# Reading a minibinder interface on a HAD family hydrolase, residue by residue

The residue to look at first on this target is its very first one, a methionine. It sits at the edge of the binding site with its backbone open to hydrogen bonding, beside a surface rich in prolines. The target is a HAD family hydrolase from Phenylobacterium, and the binder is a 93-residue minibinder that meets it mainly through helices 1, 3 and 4. Every structure and every outcome below was computed by a structure prediction model, and none has been checked at the bench.

Target: MVAPSLASLGLSHERPLVLVDVDEVLGLFMQGFGDFLAGRGLEMRIDRFALFQNIYRPGATEHLDIAEGKKLFDAFFAGHCHEIEPAPGGIEALNRLAGSAEILILSNAPAEAERLRTQWLRKHGLSHPLILNSGPKGPIAAGLIAQTPQKTAFVDDLLPNLDSVQDHSPPTATFQHVADLRLRPLAPRSDRHPRIDDWAELADAIEAAIRD

Starting binder: SSDDEADKELDRRADKFVEKLVEEHPELFAKFLKRLKKKAAASGGSSLSDEEYEEKLKEKLREAYKIFWQSGLFDNFDVESLAEDAQDFVDSN

Backbone model:
């Protein structure tokens, strides 16, 4: 994918740019996926910061095959990903940040989920543009960031994506946020990316990072 | 294009993952290799050299790593834990 122009997205290069993930950042993905699994007679056991390794049949001692979990993941995004609950404080924080920054939603949801992911954003009052990416986020983020002389920030729950964006765009301020309370103690940390799990506190840190 | 750059970065990270596994956890890699050879023998395929089995395992682990990236499966930076999850994927396919 070639990075679209900021103008084509309705974004200005006169204000700071903030790139924000959805799953486990703005939306409670593990909760929503767990509910989807429960409806199919499966269990989500959150004993590690993982996804497919946490899916069990009732009474089983081993998780489902990863390939079987992948099929469930794909089914969730095809029909149910718009049903997740918003993370506490996230919508409010983005509304606050939009007063002084351009907001762009950068998600690795499957391309087939674009309509439902857009529906979810609009349902929660977010009109910001959405980009669906596959693989590391650094290259697409760098293509967007290169179009503005303004300061930039990026928020994600996954250290590999935070590393990717930081490696490709060293001046960009990167923050880790983990929305699900059960995942927070399990999520790895990195000295490269401040971990801020309260959205109000994170919004303060983002504003400080993009202030000139 | 950003897709081409992402694919190259993903290839590089998958290569580094396998390299770290071989260097830092050679006994675990040998265990996985033994499983692959045993599975192949049970299926009646046994014409590959040890070096060919090793390259086959590395390629399967790289493939599994890339699928984990696309699925958002990265749960830690511990090579051993990630390698066991990747091996579970290899065993399933």
């Amino acid at each position: 994918m070639v990075a679209p122009s900021l103008a084509s997205l309705g974004l200005s290069h006169e204000r700071p740019l903030v790139l924000v993930d959805v799953d486990e950042v703005l939306g409670l993905f593990m909760q929503g996926f767990g509910d989807f699994l429960a409806g199919r007679g499966l269990e989500m056991r959150i004993d590690r910061f993982a996804l497919f390794q946490n899916i069990y049949r009732p009474g089983a001692t081993e998780h489902l095959d990863i390939a079987e979990g992948k099929k469930l993941f794909d089914a969730f995004f095809a029909g149910h990903c718009h049903e997740i609950e918003p993370a506490p404080g996230g919508i409010e924080a983005l509304n606050r940040l939009a007063g002084s920054a351009e907001i762009l939603i950068l998600s690795n949801a499957p391309a087939e989920a674009e309509r439902l992911r857009t529906q979810w954003l609009r349902k929660h009052g977010l009109s910001h543009p959405l980009i669906l990416n596959s693989g590391p986020k650094g290259p697409i983020a760098a293509g967007l960031i290169a179009q503005t002389p303004q300061k930039t920030a990026f928020v994600d729950d996954l250290l590999p994506n935070l590393d990717s964006v930081q490696d490709h765009s060293p001046p960009t301020a990167t923050f880790q946020h983990v929305a699900d309370l059960r995942l927070r103690p399990l999520a790895p940390r990195s000295d490269r990316h401040p971990r801020i799990d309260d959205w109000a506190e994170l919004a303060d840190a983002i504003e400080a990072a993009i202030r000139d | 294009s950003s897709d081409d750059e992402a694919d190259k970065e993903l290839d590089r990270r998958a290569d580094k993952f396998v390299e770290k596994l071989v260097e830092e956890h050679p006994e675990l890699f040998a265990k996985f290799l033994k499983r692959l050879k045993k599975k192949a023998a049970a299926s009646g395929g046994s014409s590959l050299s040890d070096e060919e089995y090793e390259e086959k395992l590395k390629e399967k682990l790289r493939e599994a790593y890339k699928i984990f990236w696309q699925s958002g499966l990265f749960d830690n930076f511990d090579v051993e834990s990630l390698a066991e999850d990747a091996q579970d994927f290899v065993d399933s396919n």

Each mutant was compared with the parent sequence, meaning the best design at that point. An edit was carried forward only when the text says so.

## Helix 4, helix 3 and the start of helix 1

The first edit was D85→E, in the binder's helix 4. In this mutant, recognition of the target was predicted to be about as good as before, and the parent sequence stayed. D85 had formed a salt bridge with the target's R48 and a hydrogen bond with its Q53. E85 gave up the salt bridge, hydrogen-bonded to H63 and lay against Q53 and I66. Keeping the acid probably let one polar contact stand in for another.

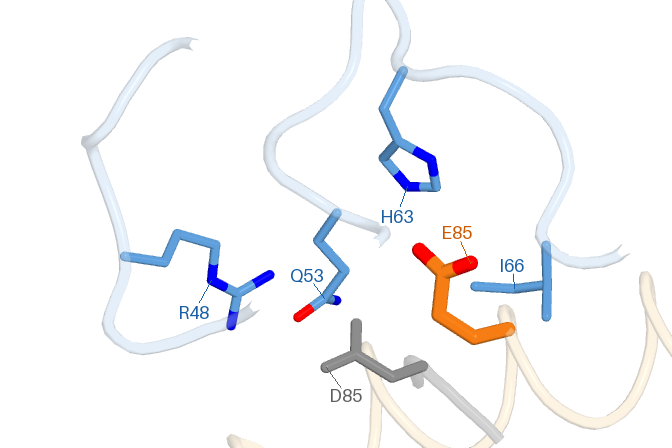
Close-up of D85→E, with the old side chain in gray, the new one in orange and the target's R48, Q53, H63 and I66 in blue. Only one of the repeated predictions is pictured each time, with dashes for its possible hydrogen bonds; the text goes by what most predictions agree on, which may be fewer bonds.

Next came S2→D and E9→D, both in helix 1. If the two were made together, binding would probably be compromised, so neither was kept. S2 had hydrogen-bonded to the target's M1 through both backbone and side chain, while E9 had reached S164 and H168. The model found no reliable placement for the mutant. The shorter acid at 9 may reach less well, but the pair can't be separated.

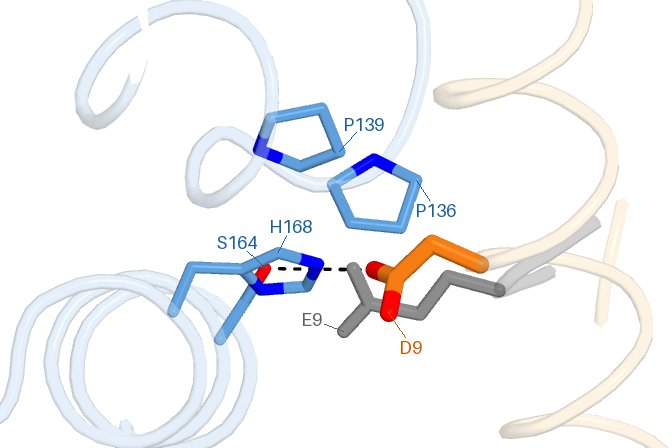
Close-up of E9→D, with the target's P136, P139, S164 and H168.

F68→Y changed a helix 3 residue. Predicted affinity following this edit, with the parent sequence as reference, was maintained, and the parent stayed. F68 had only grazed the target's I66, and Y68 rested on it more firmly. Both side chains are aromatic, which probably explains why so little changed.

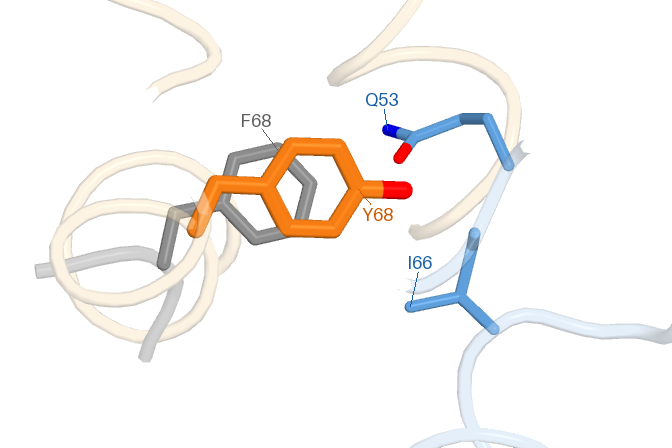
Close-up of F68→Y, with the target's Q53 and I66.

A6→T was a single edit on helix 1. According to the structural model, it decreased binding, and it was dropped. A6 had lightly touched the target's S134, P136 and P139; with T6, the binder no longer had a dependable pose. A larger, more polar side chain probably suits this close-fitting spot poorly.

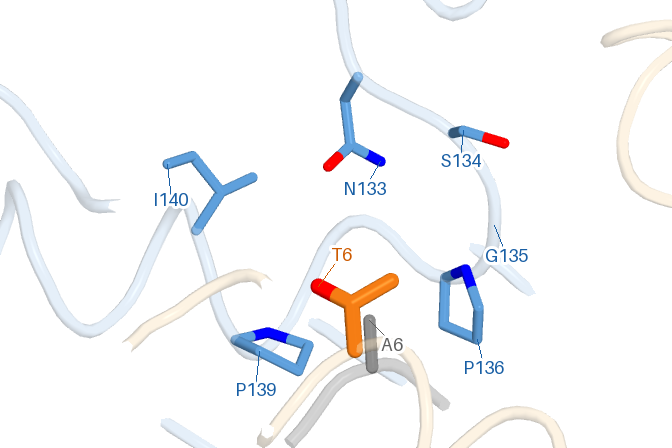
Close-up of A6→T, with the target's N133, S134, G135, P136, P139 and I140.

## The middle of helix 1 and the loop after helix 3

R13→W, in helix 1, was paired with F74→I, in the loop after helix 3. Applied to the parent sequence, the pair was predicted to favor binding, and both edits were carried forward. R13 had made a salt bridge with the target's D167. W13 gave that up and covered P136, P160 and S164 instead, while I74 kept only a light touch on P160, where F74 had sat firmly. A broad aromatic side chain plausibly suits the prolines, though the pair doesn't prove it.

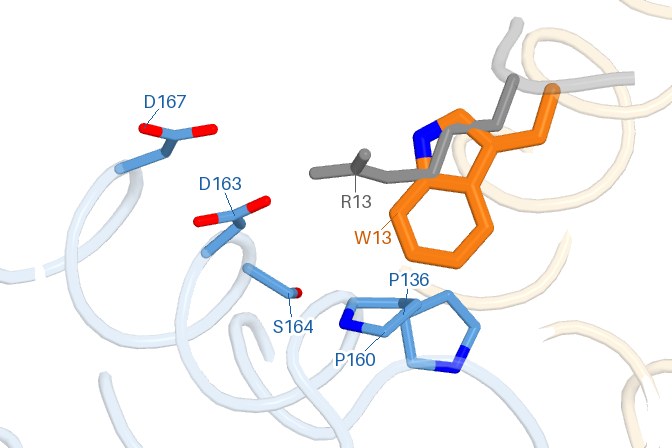
Close-up of R13→W, with the target's P136, P160, D163, S164 and D167.

S2→A was then tried with Q70→E, on helix 3. Should both be adopted, the model expected the target to be held about equally tightly, so the parent sequence stayed. A2 lost the side-chain hydrogen bond to M1's backbone but kept the backbone-to-backbone one, along with its contacts to P139 and I140. E70, like Q70, had only a faint contact with the target. The retained backbone bond may be why the loss at position 2 cost so little.

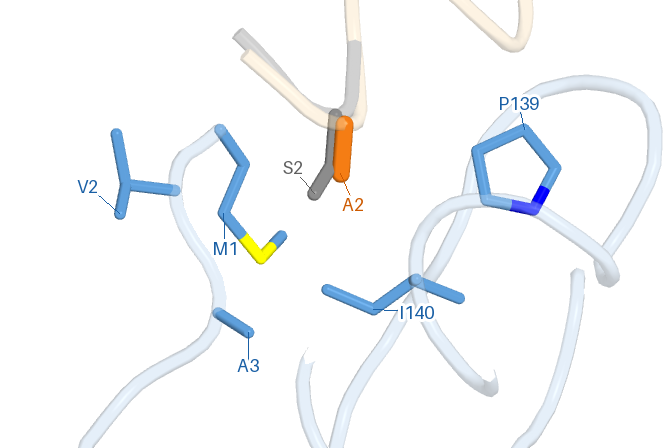
Close-up of S2→A, with the target's M1, V2, A3, P139 and I140.

D75→L sat in the same loop as position 74. In this mutant, recognition of the target was predicted to be essentially intact, and the edit was not kept. D75 had touched F49 and L158 and hydrogen-bonded to the backbone of L159, whereas L75 merely grazed L158. The contacts don't explain why losing so much made no clear difference.

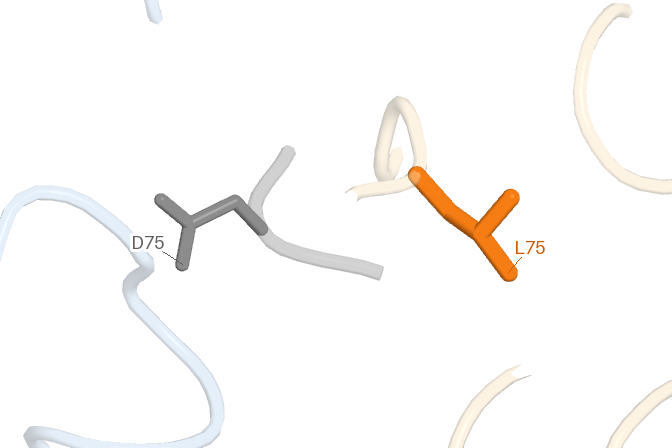
Close-up of D75→L, with the old binder laid onto the new pose and no target residue close enough to be drawn.

D3→I and W13→Y both fell on helix 1. If they were made together, binding would probably be severely compromised, and the parent sequence stayed. D3 had hydrogen-bonded to M1 through its backbone and side chain, and W13 had covered P136, P160 and S164. No trustworthy pose emerged for the mutant. Isoleucine can't replace the acid's side-chain hydrogen bond, which may have contributed, but the share due to Y13 is unknown.

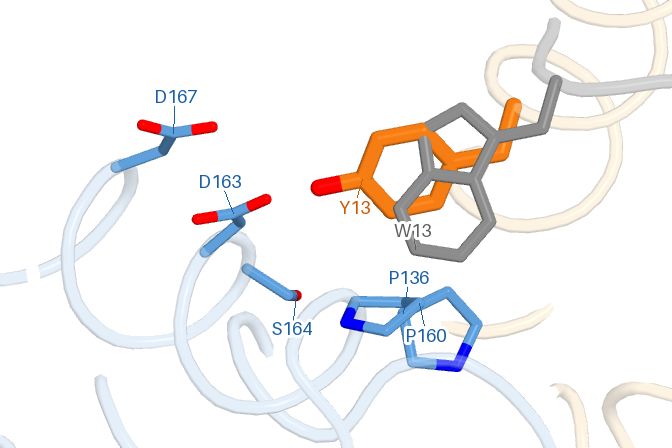
Close-up of W13→Y, with the target's P136, P160, D163, S164 and D167.

## Helix 3, its loop and the helices on either side

W69→F, on helix 3, came with D75→N. Predicted affinity following the two edits, with the parent sequence as reference, was roughly maintained, and neither was kept. F69 still covered G135, P136 and P160 but lost N161. N75 lost the hydrogen bond to L159's backbone and only skimmed F49, while the binder's S1 gained one to M1's backbone. Keeping an aromatic ring at 69 probably preserved most of the proline contact.

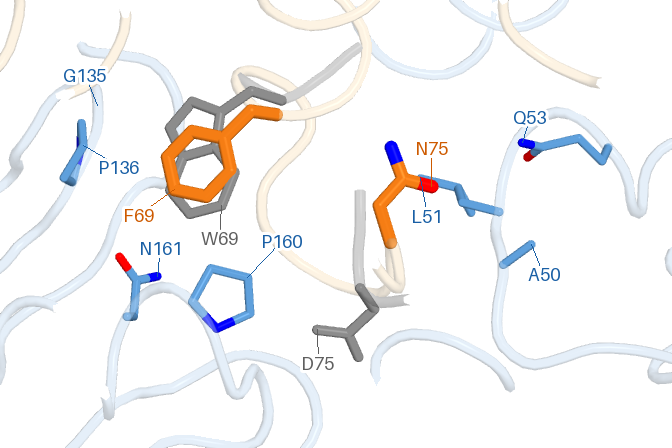
Close-up of W69→F and D75→N, with the target's A50, L51, Q53, G135, P136, P160 and N161.

Three edits followed: A6→E, I74→K and F89→Y, the last on helix 4. According to the structural model, the set decreased binding, and the parent sequence stayed. E6 now lay against P136 and P139, and K74 against F29, while Y89 lost F89's contacts with I66 and A67. W69 and F77 also shifted their contacts. Charged side chains against largely nonpolar surface may be part of the reason, but no single edit can be blamed.

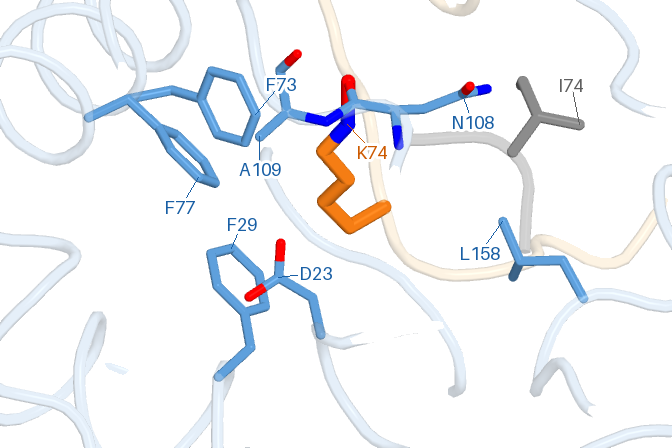
Close-up of I74→K, with the old binder laid onto the new pose and the target's D23, F29, F73, F77, N108, A109 and L158.

E5→L, on helix 1, was joined by D85→K, on helix 4. Applied to the parent sequence, the pair was predicted to disfavor binding, and it was set aside. E5 had rested on P139, and D85 had hydrogen-bonded to Q53 while touching I66. The mutant had no dependable pose. A positive charge at 85, in the neighborhood of the target's R48, is a plausible problem, though E5→L may share the blame.

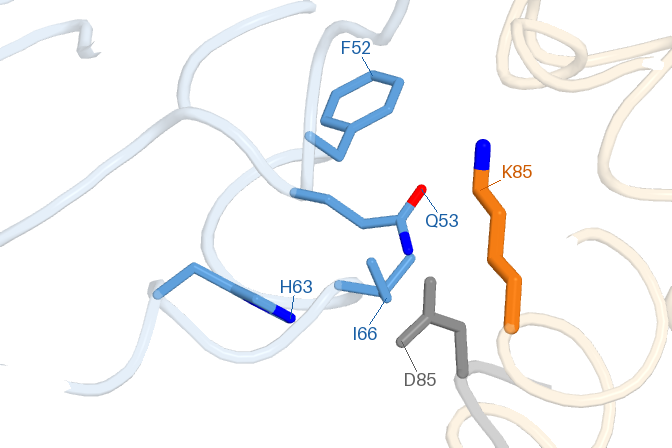
Close-up of D85→K, with the target's F52, Q53, H63 and I66.

S2→E was made alone. Should it be adopted, the target was expected to be held about equally tightly, so the parent sequence stayed. E2 lost both hydrogen bonds to M1 but touched V2 as well as P139 and I140. Elsewhere, S81's backbone gained a hydrogen bond to Q53, and S71 lost its contact with F52. These gains and losses may have roughly balanced.

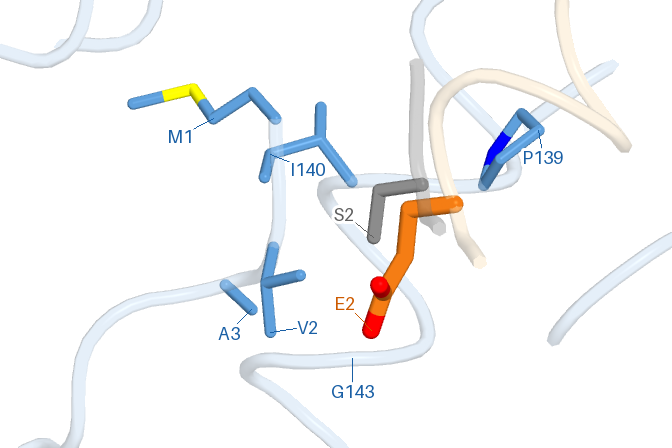
Close-up of S2→E, with the target's M1, V2, A3, P139, I140 and G143.

## The N-terminal turn, the position 73 loop and the R48 side

S2→Y, W69→F and L73→M were made together. In this mutant, recognition of the target was predicted to be better, and all three edits were carried forward. Y2 kept the backbone bond to M1 and spread over M1, V2, A3, P139 and I140. F69 kept G135 and P136 but lost P160 and N161; M73 settled on L51, where L73 had made only light contacts. The larger aromatic at position 2 may have helped, but the trio leaves credit unassigned.

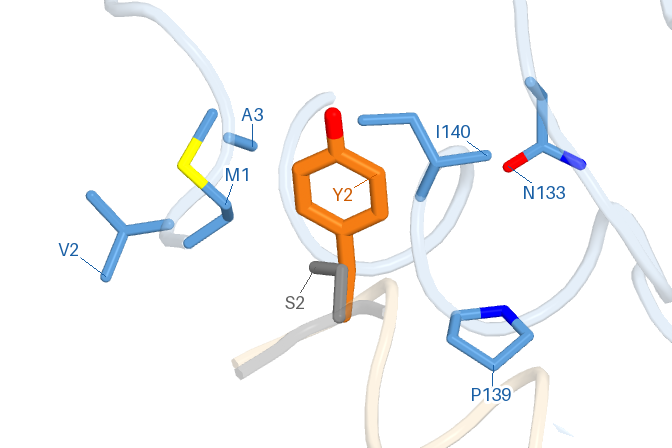
Close-up of S2→Y, with the target's M1, V2, A3, N133, P139 and I140.

S81→Q, on helix 4, was a single edit. If it were made, binding would probably be improved, and it was carried forward. S81 had only brushed the target's R48, whereas Q81 lay against it, and the binder's F77 picked up P188. The longer, polar and uncharged side chain probably covers the arginine better.

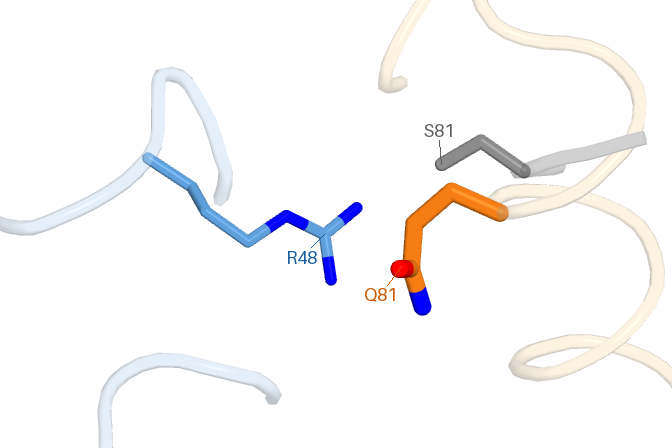
Close-up of S81→Q, with the target's R48.

F69→L and Q70→E, on helix 3, were combined with M73→F in the loop. Predicted affinity following these edits, with the parent sequence as reference, decreased, and the parent stayed. L69 gave up G135 and P136 for a glancing contact with P160, and E70 just met the target's K70. F73 reached more residues than M73, including F29, M30 and F49, so contact count alone was no guide. Losing the aromatic ring at 69 may have mattered, but the edits weren't separated.

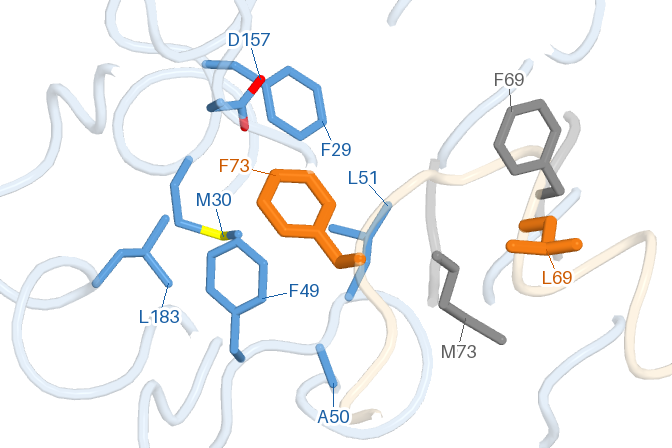
Close-up of M73→F and F69→L, with the target's F29, M30, F49, A50, L51, D157 and L183.

F68→E returned to helix 3. According to the structural model, it left binding to the target roughly unaffected, and it was not kept. E68 stayed against I66 and added a hydrogen bond to Q53. Meanwhile, D85 lost its own bond to Q53 and F77 lost P188. The new polar contact may simply have offset those losses.

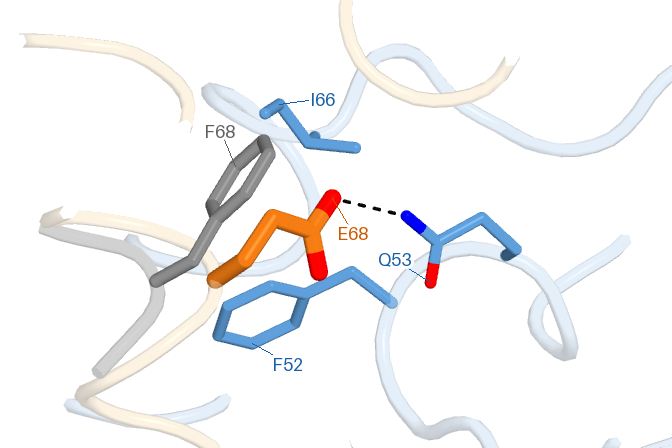
Close-up of F68→E, with the target's F52, Q53 and I66.

## The first turn of helix 1 and the far end of helix 4

S1→L, D3→Y and E5→F all fell at the binder's N-terminal end. Applied to the parent sequence, they were predicted to disfavor binding strongly, and none was kept. S1 and D3 had both hydrogen-bonded to M1's backbone through their side chains, and E5 had rested on P139. The mutant had no reliable pose. Swapping three polar residues for bulky, mostly nonpolar ones probably removed useful hydrogen bonds, though the individual shares are unknown.

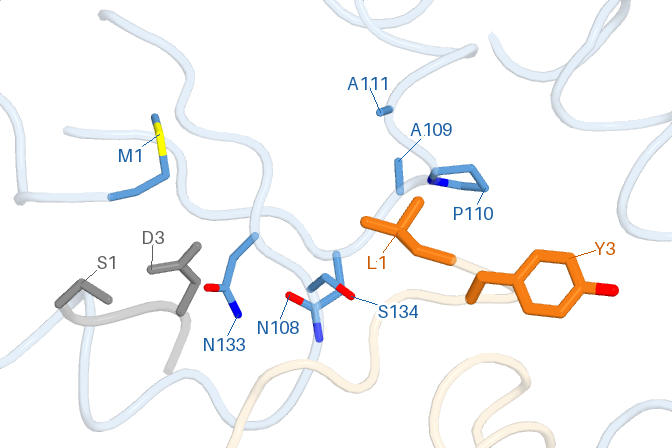
Close-up of S1→L and D3→Y, with the variant laid onto the earlier design's pose and the target's M1, N108, A109, P110, A111, N133 and S134.

F89→Y and S92→T were both on helix 4. Should they be adopted, the target was expected to be held much more tightly, and both were carried forward. Y89 kept F89's contact with I66, and T92 sat more firmly against D65 than S92 had. F69 also regained P160, and M73 reached F29. Those local gains look too modest to explain so large a predicted improvement.

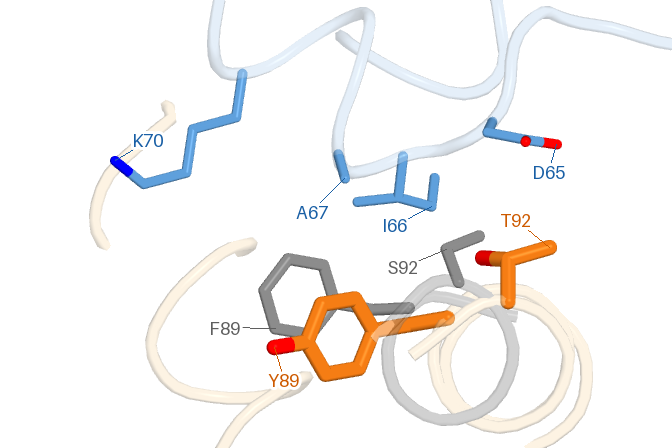
Close-up of F89→Y and S92→T, with the target's D65, I66, A67 and K70.

This last mutant was the best design overall, predicted to be far better than the starting binder.

Final binder: SYDDEADKELDRWADKFVEKLVEEHPELFAKFLKRLKKKAAASGGSSLSDEEYEEKLKEKLREAYKIFFQSGMIDNFDVEQLAEDAQDYVDTN

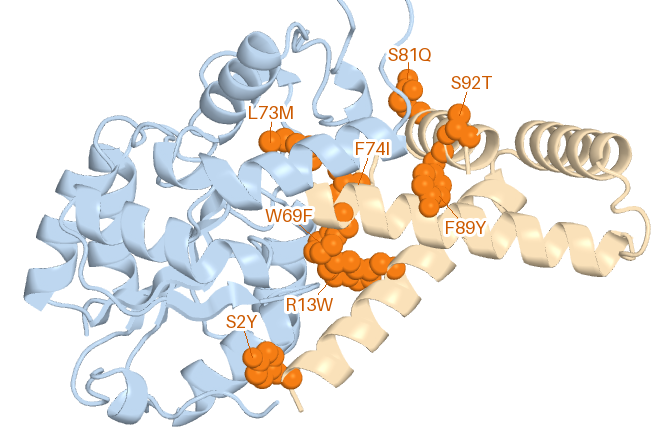
The whole final complex, with the target in pale blue, the binder in pale orange and the side chains that differ from the start as orange spheres.

## What this target wants from a binder

At the N-terminal end, the predictions favor a binder that hydrogen-bonds to the target's M1. Keep D3: both mutants that replaced it fared far worse, albeit alongside other edits. Position 2 is more forgiving. S, A and E gave similar results, Y belonged to an improved trio, and D appeared only in a losing pair. Keep A6 small, and keep E5 and E9, whose replacements appeared only in losing combinations.

Over the target's P136 and P160, the predictions favor aromatics: W at 13, and W or F at 69. Neither preference was isolated, but Y13 and L69 both appeared in weaker mutants. M73 suits the nonpolar pocket around L51, and reaching more residues with F73 didn't rescue its trio. Positions 68 and 75 tolerated quite different side chains.

Near R48, Q53 and H63, favor an acid at 85 and avoid lysine there. Q81 is the best-supported gain, since it was tested alone. Y89 with T92 is promising as a pair, but F89→Y also featured in a losing trio, so its value may depend on its partners.